Researcher: The surface this binder covers, on thioredoxin from Haloplanus, takes in the active-site region and the loops beside it.

The target is MTVRLLDFYADWCGPCDAQEPILEELLADYEGVELTKIDVDQDQDTANEYQVQSLPTVVVENDDGIVDRFVGVTQRPDIEDALQRAGV

The starting minibinder, 74 residues long, is SEDDPDERRYRYMYNMFYDNQPYLEEVLEETDDEELKEAIEAFLEALENSGDNKEDFEILQEIFDEIVELLRAQ

Folding the sequences together gives this model.
């Protein structure tokens, strides 16, 4: 089971700057999570596919599909719970 | 149109300021830093009074950037 964390951001997104260290610290504790950063200005197709309409947006998914979706700066406990449910 | 980069950016910014309000309220409840509390309260008041226009979004963005700087100083 491949567990992925999708981090939707933009360079002009102030709240994304608050989200980034939270993800970095969390993922330092996990080996089995693939982080994908998606710049919504550069990859409009992926942002549309995931119906991203606000930033930051964090998606946790695995081979079976989307496990959870977080809109706005999201703190470690909620993301970690989703990673556990995804099979980390 | 929705393909216009500037229009897409403003649509994201409109949603972004409101969708990050719960996070700011959580920080406000948890922090002991008076400067951070004041910045968050200023943002929330500006958001309540904000229209859907560039000038108001620039004000909100400026205050949020200050909040991020204060968070990083924690």
């Amino acid at each position: 089971m491949t567990v992925r964390l999708l981090d939707f951001y933009a360079d002009w997104c102030g709240p994304c700057d608050a989200q980034e260290p939270i993800l970095e610290e969390l993922l330092a504790d996990y080996e089995g999570v693939e982080l994908t950063k998606i710049d919504v200005d550069q990859d409009q197709d992926t942002a549309n596919e995931y119906q991203v309409q606000s930033l930051p947006t964090v998606v946790v998914e695995n081979d079976d599909g989307i496990v959870d979706r977080f809109v706005g700066v999201t703190q470690r406990p909620d993301i970690e719970d989703a990673l556990q449910r995804a099979g980390v | 149109s929705e393909d216009d980069p500037d229009e897409r950016r403003y649509r994201y910014m409109y949603n972004m300021f409101y969708d990050n309000q719960p996070y700011l309220e959580e920080v406000l409840e948890e922090t002991d830093d008076e400067e951070l509390k004041e910045a968050i309260e200023a943002f929330l008041e500006a958001l309540e009074n904000s229209g859907d226009n560039k000038e108001d979004f620039e004000i909100l963005q400026e205050i949020f950037d200050e909040i991020v700087e204060l968070l990083r100083a924690q």

How does it sit?

Modeller: Its first helix lies across the patch, and its third adds contacts alongside. Every structure and outcome here comes from computation, with nothing measured. Each mutant is made from the best design so far, the incumbent, and compared with it.

Researcher: Take Arg8Asp/Tyr23Phe/Arg72Gln. The binder's Arg8 rests on target Gln44, Tyr23 on target Val73 and Gln75, and Arg72 grazes target Asp17.

Modeller: It comes out level in the prediction, so the start stays. Asp8 hydrogen-bonds to target Gln44 and Phe23 keeps the tyrosine's partners, suggesting the hydroxyl is dispensable.

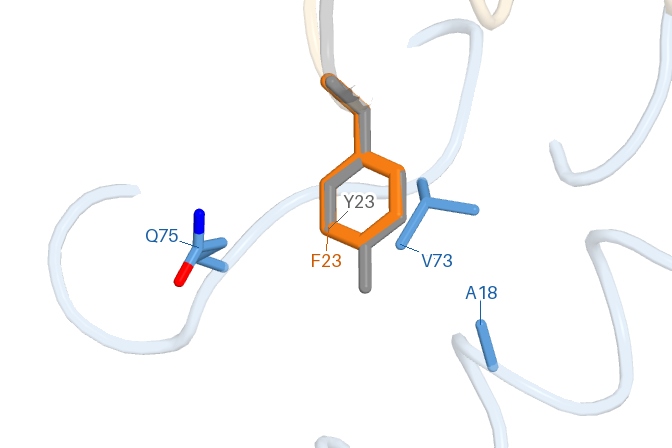
Tyr23Phe beside target Ala18, Val73 and Gln75, with the old side chain gray, the new one orange and target residues blue. Only one of the repeated predictions is pictured each time, with dashes for its possible hydrogen bonds; some don't hold up in repeat predictions, and the text doesn't count them.

Researcher: What about Tyr23Leu alone, replacing that ring on target Val73 and Gln75?

Modeller: It is expected to hurt badly, and no reliable bound arrangement emerges. Leucine is hydrophobic too, but may lack the ring's reach and flat face.

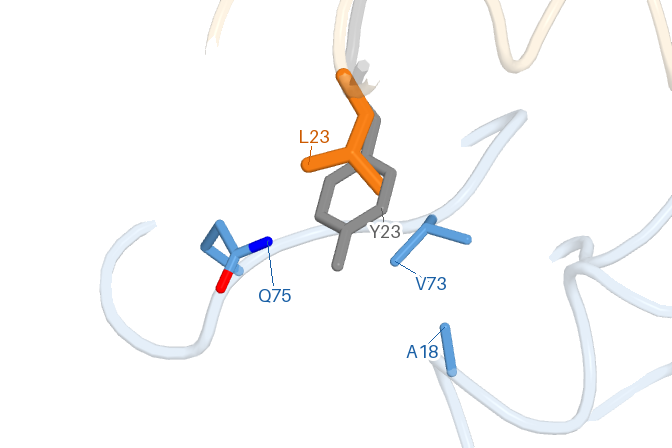
Tyr23Leu with target Ala18, Val73 and Gln75.

Researcher: And Tyr12Phe/Asn15Pro? Tyr12 nestles among target Trp12, Val40 and Val52 through Leu55, hydrogen-bonding to the Val52 backbone. Asn15 bonds to the target's Gln53 backbone and touches its Ser54.

Modeller: It is about equal by the score and isn't kept. Both hydrogen bonds go while the packing remains, so fit may matter more than those bonds.

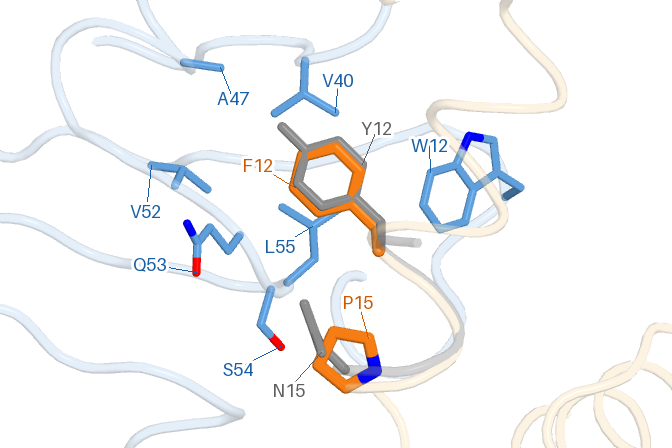
Tyr12Phe/Asn15Pro with target Trp12, Val40, Ala47 and Val52 through Leu55.

Researcher: Next is Tyr23Phe/Phe64Tyr. Tyr23 meets target Val73 and Gln75, while Phe64, on the third helix, covers target Gly14 and Pro15.

Modeller: This falls far behind in the prediction, although both rings hold their contacts and Phe23 adds target Ala18. Phe23 was tolerated earlier, so I suspect Tyr64, whose hydroxyl may suit this nonpolar spot poorly.

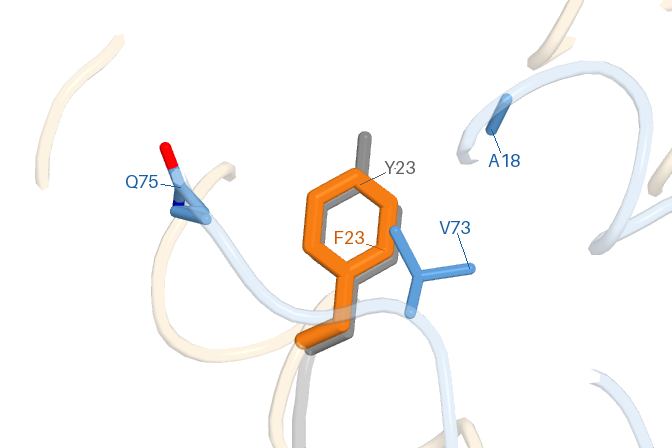
Tyr23Phe with target Ala18, Val73 and Gln75.

Researcher: Tyr12Ile/Asn20Glu/Leu71Ala? Tyr12 sits against target Trp12 and the Val52 loop. Asn20 touches target Pro15 and Gly72 and hydrogen-bonds to the backbone at Leu55 and Val73. Leu71 brushes target Ala18.

Modeller: It is greatly inferior by the score, with no trustworthy placement. Losing the ring or putting a charge against the target's backbone could each be responsible.

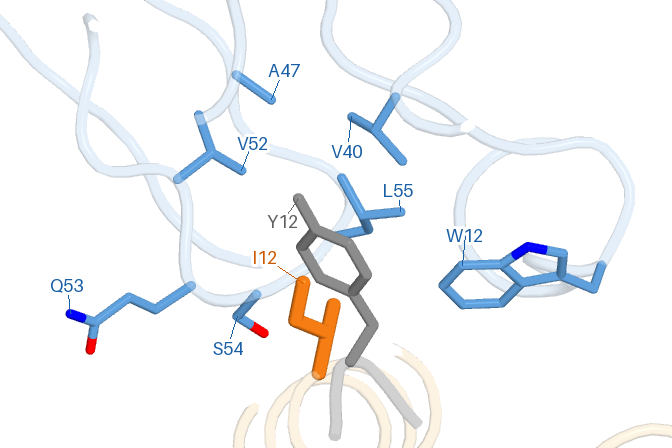
Tyr12Ile with target Trp12, Val40, Ala47 and Val52 through Leu55.

Researcher: How about Arg9Lys/Tyr23Ala? Arg9 leans on target Trp12, and Tyr23 on target Val73 and Gln75.

Modeller: The pair is expected to hurt severely, leaving the binding position uncertain. That fits a need for a ring at binder position 23, though Lys9 may contribute.

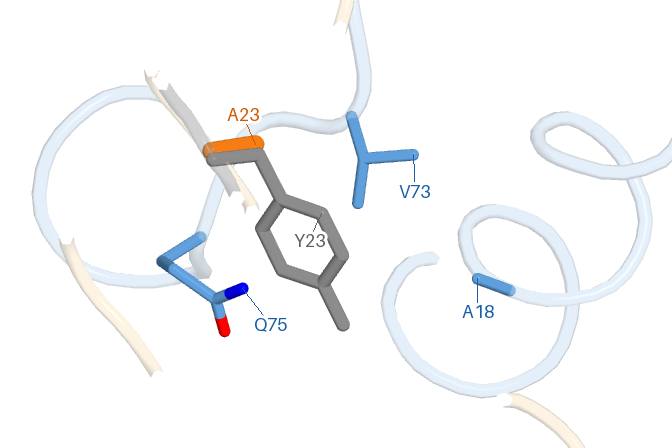
Tyr23Ala with target Ala18, Val73 and Gln75.

Researcher: Asn20Thr alone changes the amide that bridges the target's backbone at Leu55 and Val73.

Modeller: It comes out behind in the prediction. Threonine keeps only the contact with target Pro15, and is probably too short to make the bridge.

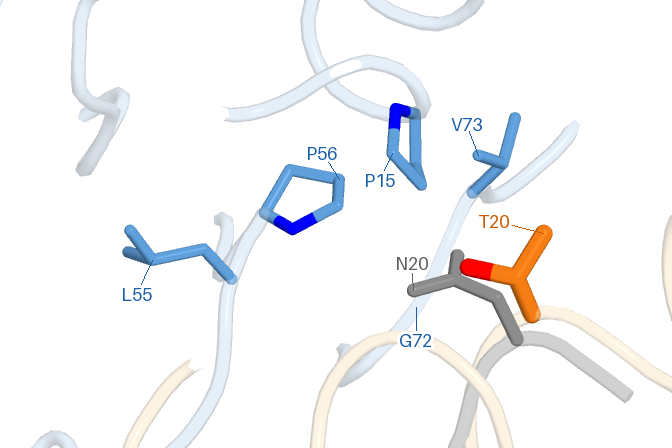
Asn20Thr with target Pro15, Leu55, Pro56, Gly72 and Val73.

Researcher: And Asp19Phe? Asp19 hydrogen-bonds to target Ser54 and lies against it and Val71.

Modeller: By the score it is far inferior. The ring touches both residues but cannot make the hydrogen bond, so this spot seems to prefer a small polar partner.

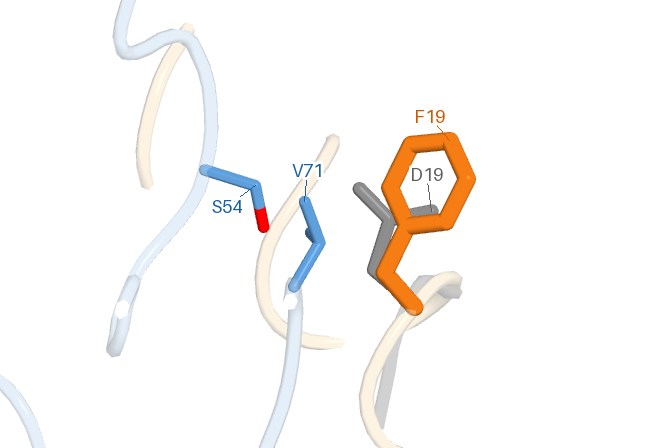
Asp19Phe with target Ser54 and Val71.

Researcher: Asp19Tyr/Phe64Met changes that same partner of target Ser54, plus the ring over target Gly14 and Pro15.

Modeller: It lands far behind in the prediction. Tyr19 also fails to bond to target Ser54, and Met64 loses target Gly14. The result with Phe19 suggests the missing aspartate could be enough.

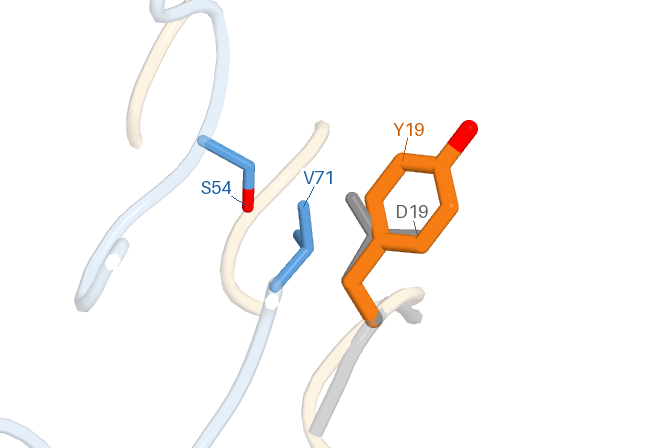
Asp19Tyr with target Ser54 and Val71.

Researcher: What of Asn15Pro/Tyr23Phe/Arg72Lys? Asn15 contacts target Gln53 and Ser54, Tyr23 target Val73 and Gln75, and Arg72 just reaches target Asp17.

Modeller: This is expected to help, and becomes the incumbent. The binder's Pro15 rests on target Ser54, Phe23 keeps the tyrosine's partners, and Met16 gains target Leu55. Packing may be snugger, but no single mutation can take the credit.

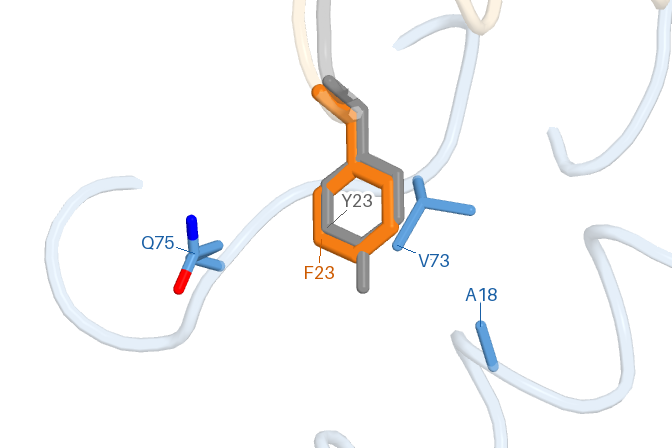
Tyr23Phe with target Ala18, Val73 and Gln75.

Researcher: Then Arg9Gln/Phe64Leu, where Arg9 touches target Trp12 and Phe64 covers target Gly14 and Pro15?

Modeller: It ties in the prediction, so the incumbent stands. Gln9 keeps target Trp12 and Leu64 only target Pro15. A new salt bridge from binder Lys72 to target Asp17 may offset the losses.

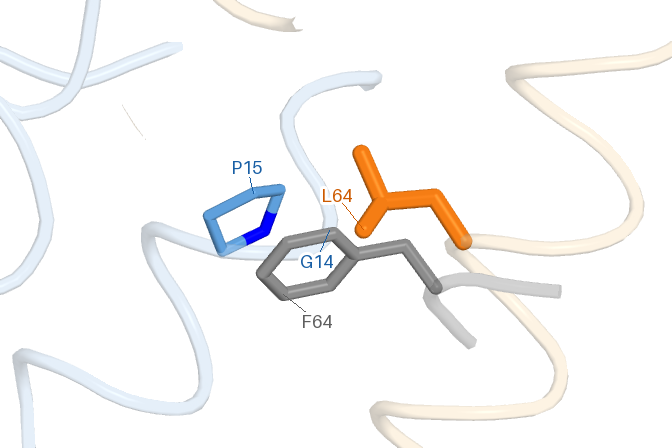
Phe64Leu with target Gly14 and Pro15.

Researcher: Met13Arg? The methionine lies on target Trp12.

Modeller: That is inferior by the score. Arg13 makes no lasting contact, and binder Arg8 and Tyr12 lose some packing. The target's indole ring probably prefers an uncharged, greasy neighbour here.

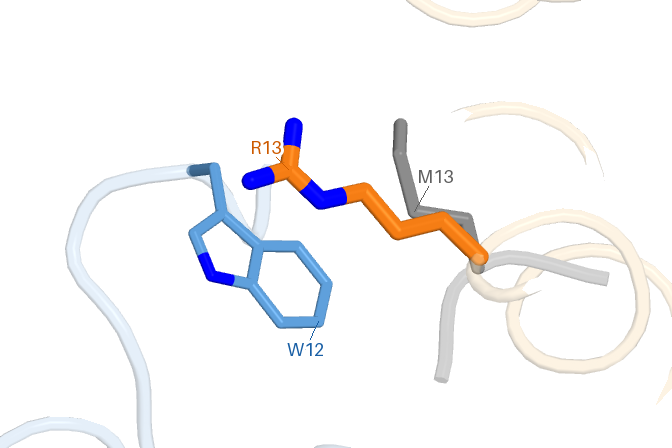
Met13Arg with target Trp12.

Researcher: Gln61Ala changes a third-helix residue that hydrogen-bonds to the backbone of target Trp12.

Modeller: It comes out ahead in the prediction and is carried forward. Ala61 has no stable contact with the target, so contacts don't explain the gain; perhaps alanine steadies the helix.

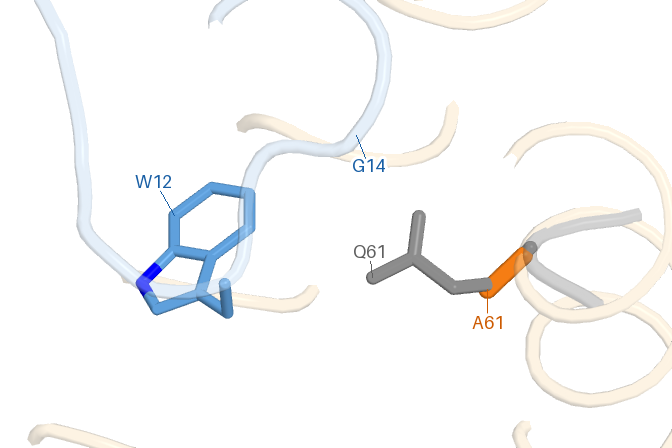
Gln61Ala with target Trp12 and Gly14.

Researcher: And Tyr14Ala/Phe57Leu? Neither binder residue has a steady hold on the target.

Modeller: The mutant is superior by the score and becomes the incumbent. Neither replacement engages the target, and binder Met16 loses a backbone bond to target Ser54. Any benefit may lie in the binder's own fold.

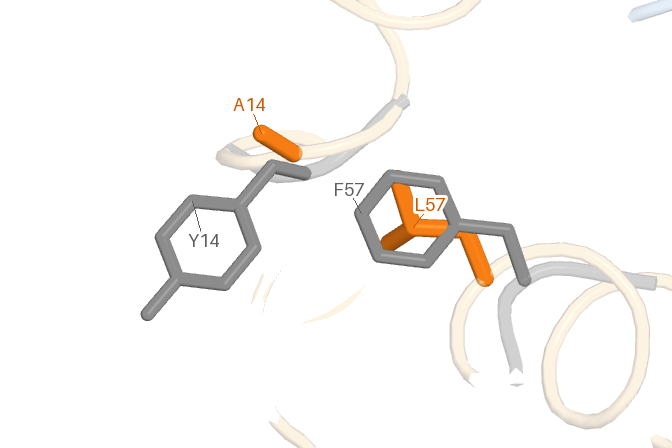
Tyr14Ala/Phe57Leu, with no target residue near enough to draw.

Researcher: Now Met13Val/Met16Tyr. Both methionines touch target Trp12, and Met16 also meets target Cys13, Pro15 and Leu55.

Modeller: It is expected to hurt a great deal, and the complex has no dependable arrangement. A rigid ring may not fit where flexible Met16 does, or valine may fall short of the tryptophan.

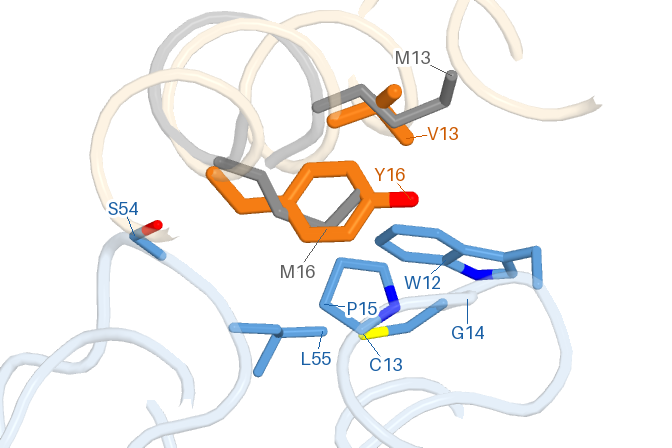
Met13Val/Met16Tyr with target Trp12, Cys13, Gly14, Pro15, Ser54 and Leu55.

Researcher: Glu7Ile/Pro15Val/Asp32Glu? Of these, only the binder's Pro15 holds a contact, with target Ser54.

Modeller: It is expected to make little difference and isn't adopted. Val15 touches the same serine, so proline itself seems unnecessary.

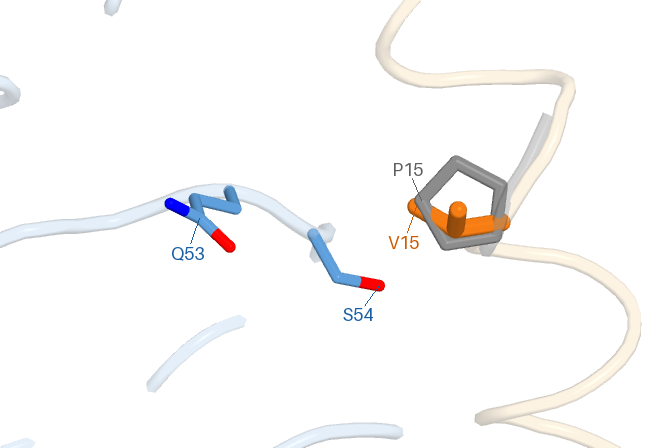
Pro15Val with target Gln53 and Ser54.

Researcher: What about Arg9Trp/Pro15Tyr/Phe64Thr? The originals rest on target Trp12, Ser54, and the Gly14 and Pro15 pair, respectively.

Modeller: It trails far behind in the prediction. Thr64 keeps its partners, but the new rings only skim theirs, and binder Arg8 loses target Asp41 and Gln44. Their bulk may dislodge that end of the helix.

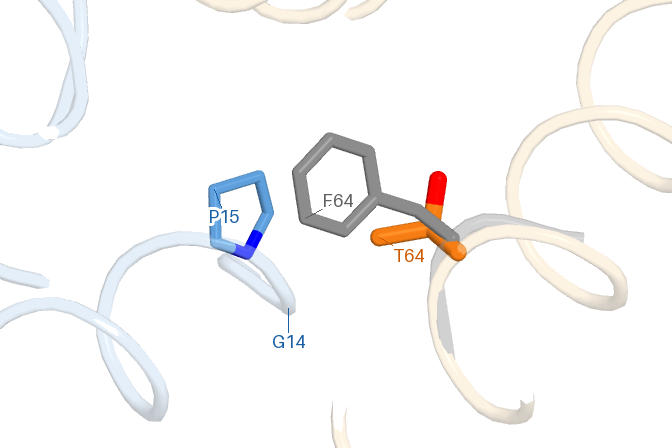
Phe64Thr with target Gly14 and Pro15.

Researcher: Arg9Asn/Asn20Lys/Glu26Gln? Arg9 touches target Trp12, Asn20 bonds to the target's Leu55 and Val73 backbone, and Glu26 bonds to target Gln75.

Modeller: It is heavily inferior by the score, with no convincing bound position. Lysine cannot both donate and accept hydrogen bonds as Asn20 does, a plausible cause, though it wasn't changed alone.

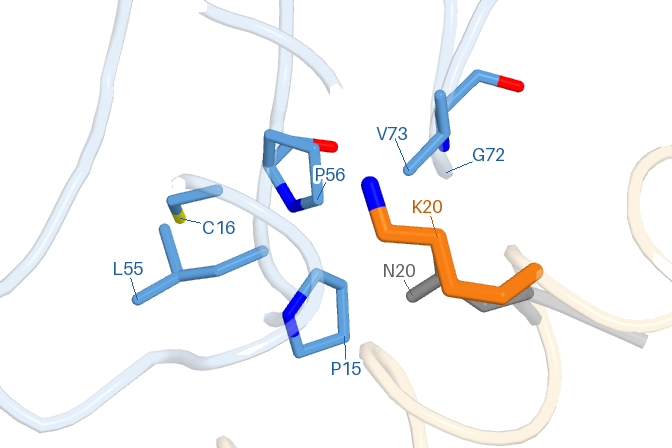
Asn20Lys, laid onto the earlier design's pose, with target Pro15, Cys16, Leu55, Pro56, Gly72 and Val73.

Researcher: And Arg11Tyr/Phe23Ala/Phe64Tyr? Arg11 grazes target Gln53, Phe23 spans target Ala18, Val73 and Gln75, and Phe64 covers target Gly14 and Pro15.

Modeller: This is expected to hurt greatly. Ala23 reaches only target Val73, and binder Glu26 loses its bond to target Gln75. Ala23 and Tyr64 each appeared in earlier poor mutants, so either could be the cause.

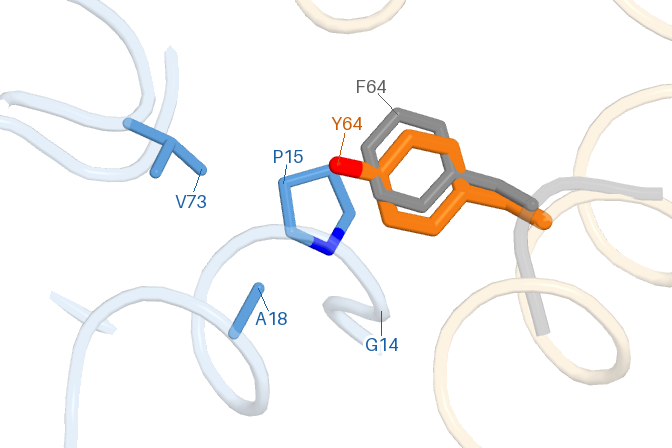
Phe64Tyr with target Gly14, Pro15, Ala18 and Val73.

Researcher: Which design is best overall?

Modeller: The one carrying Tyr14Ala/Asn15Pro/Tyr23Phe/Phe57Leu/Gln61Ala/Arg72Lys. It comes out far ahead of the start in the prediction, with a confidently modelled interface.

Its sequence is SEDDPDERRYRYMAPMFYDNQPFLEEVLEETDDEELKEAIEAFLEALENSGDNKEDLEILAEIFDEIVELLKAQ

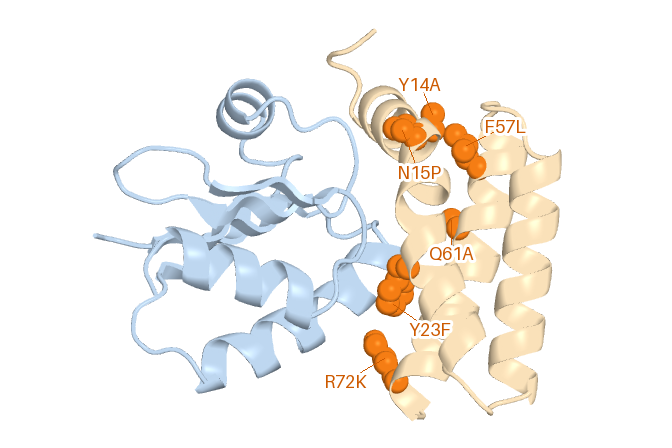
The final complex, target pale blue and binder pale orange, with side chains that differ from the start as orange spheres.

Researcher: So what does this target want from a binder?

Modeller: The predictions favor nonpolar cover around the target's Trp12 and Pro15, supplied by a ring at binder position 12, methionines at 13 and 16, and Phe64, where leucine may also serve. They favor an aromatic ring at 23 against target Val73 and Gln75. Between these sit the short polar anchors: Asn20 for the target's backbone at Leu55 and Val73, and Asp19 for its Ser54. Binder Arg8 and Glu26 add polar contacts at the ends, position 15 does well with a compact side chain, and 61 needs no hydrogen bond.

They argue against rings at binder position 19, leucine or alanine at 23, arginine at 13 and replacing Asn20. Less certainly, since the mutations came in company, they disfavor tyrosine at 16 or 64 and large rings at 9 or 15.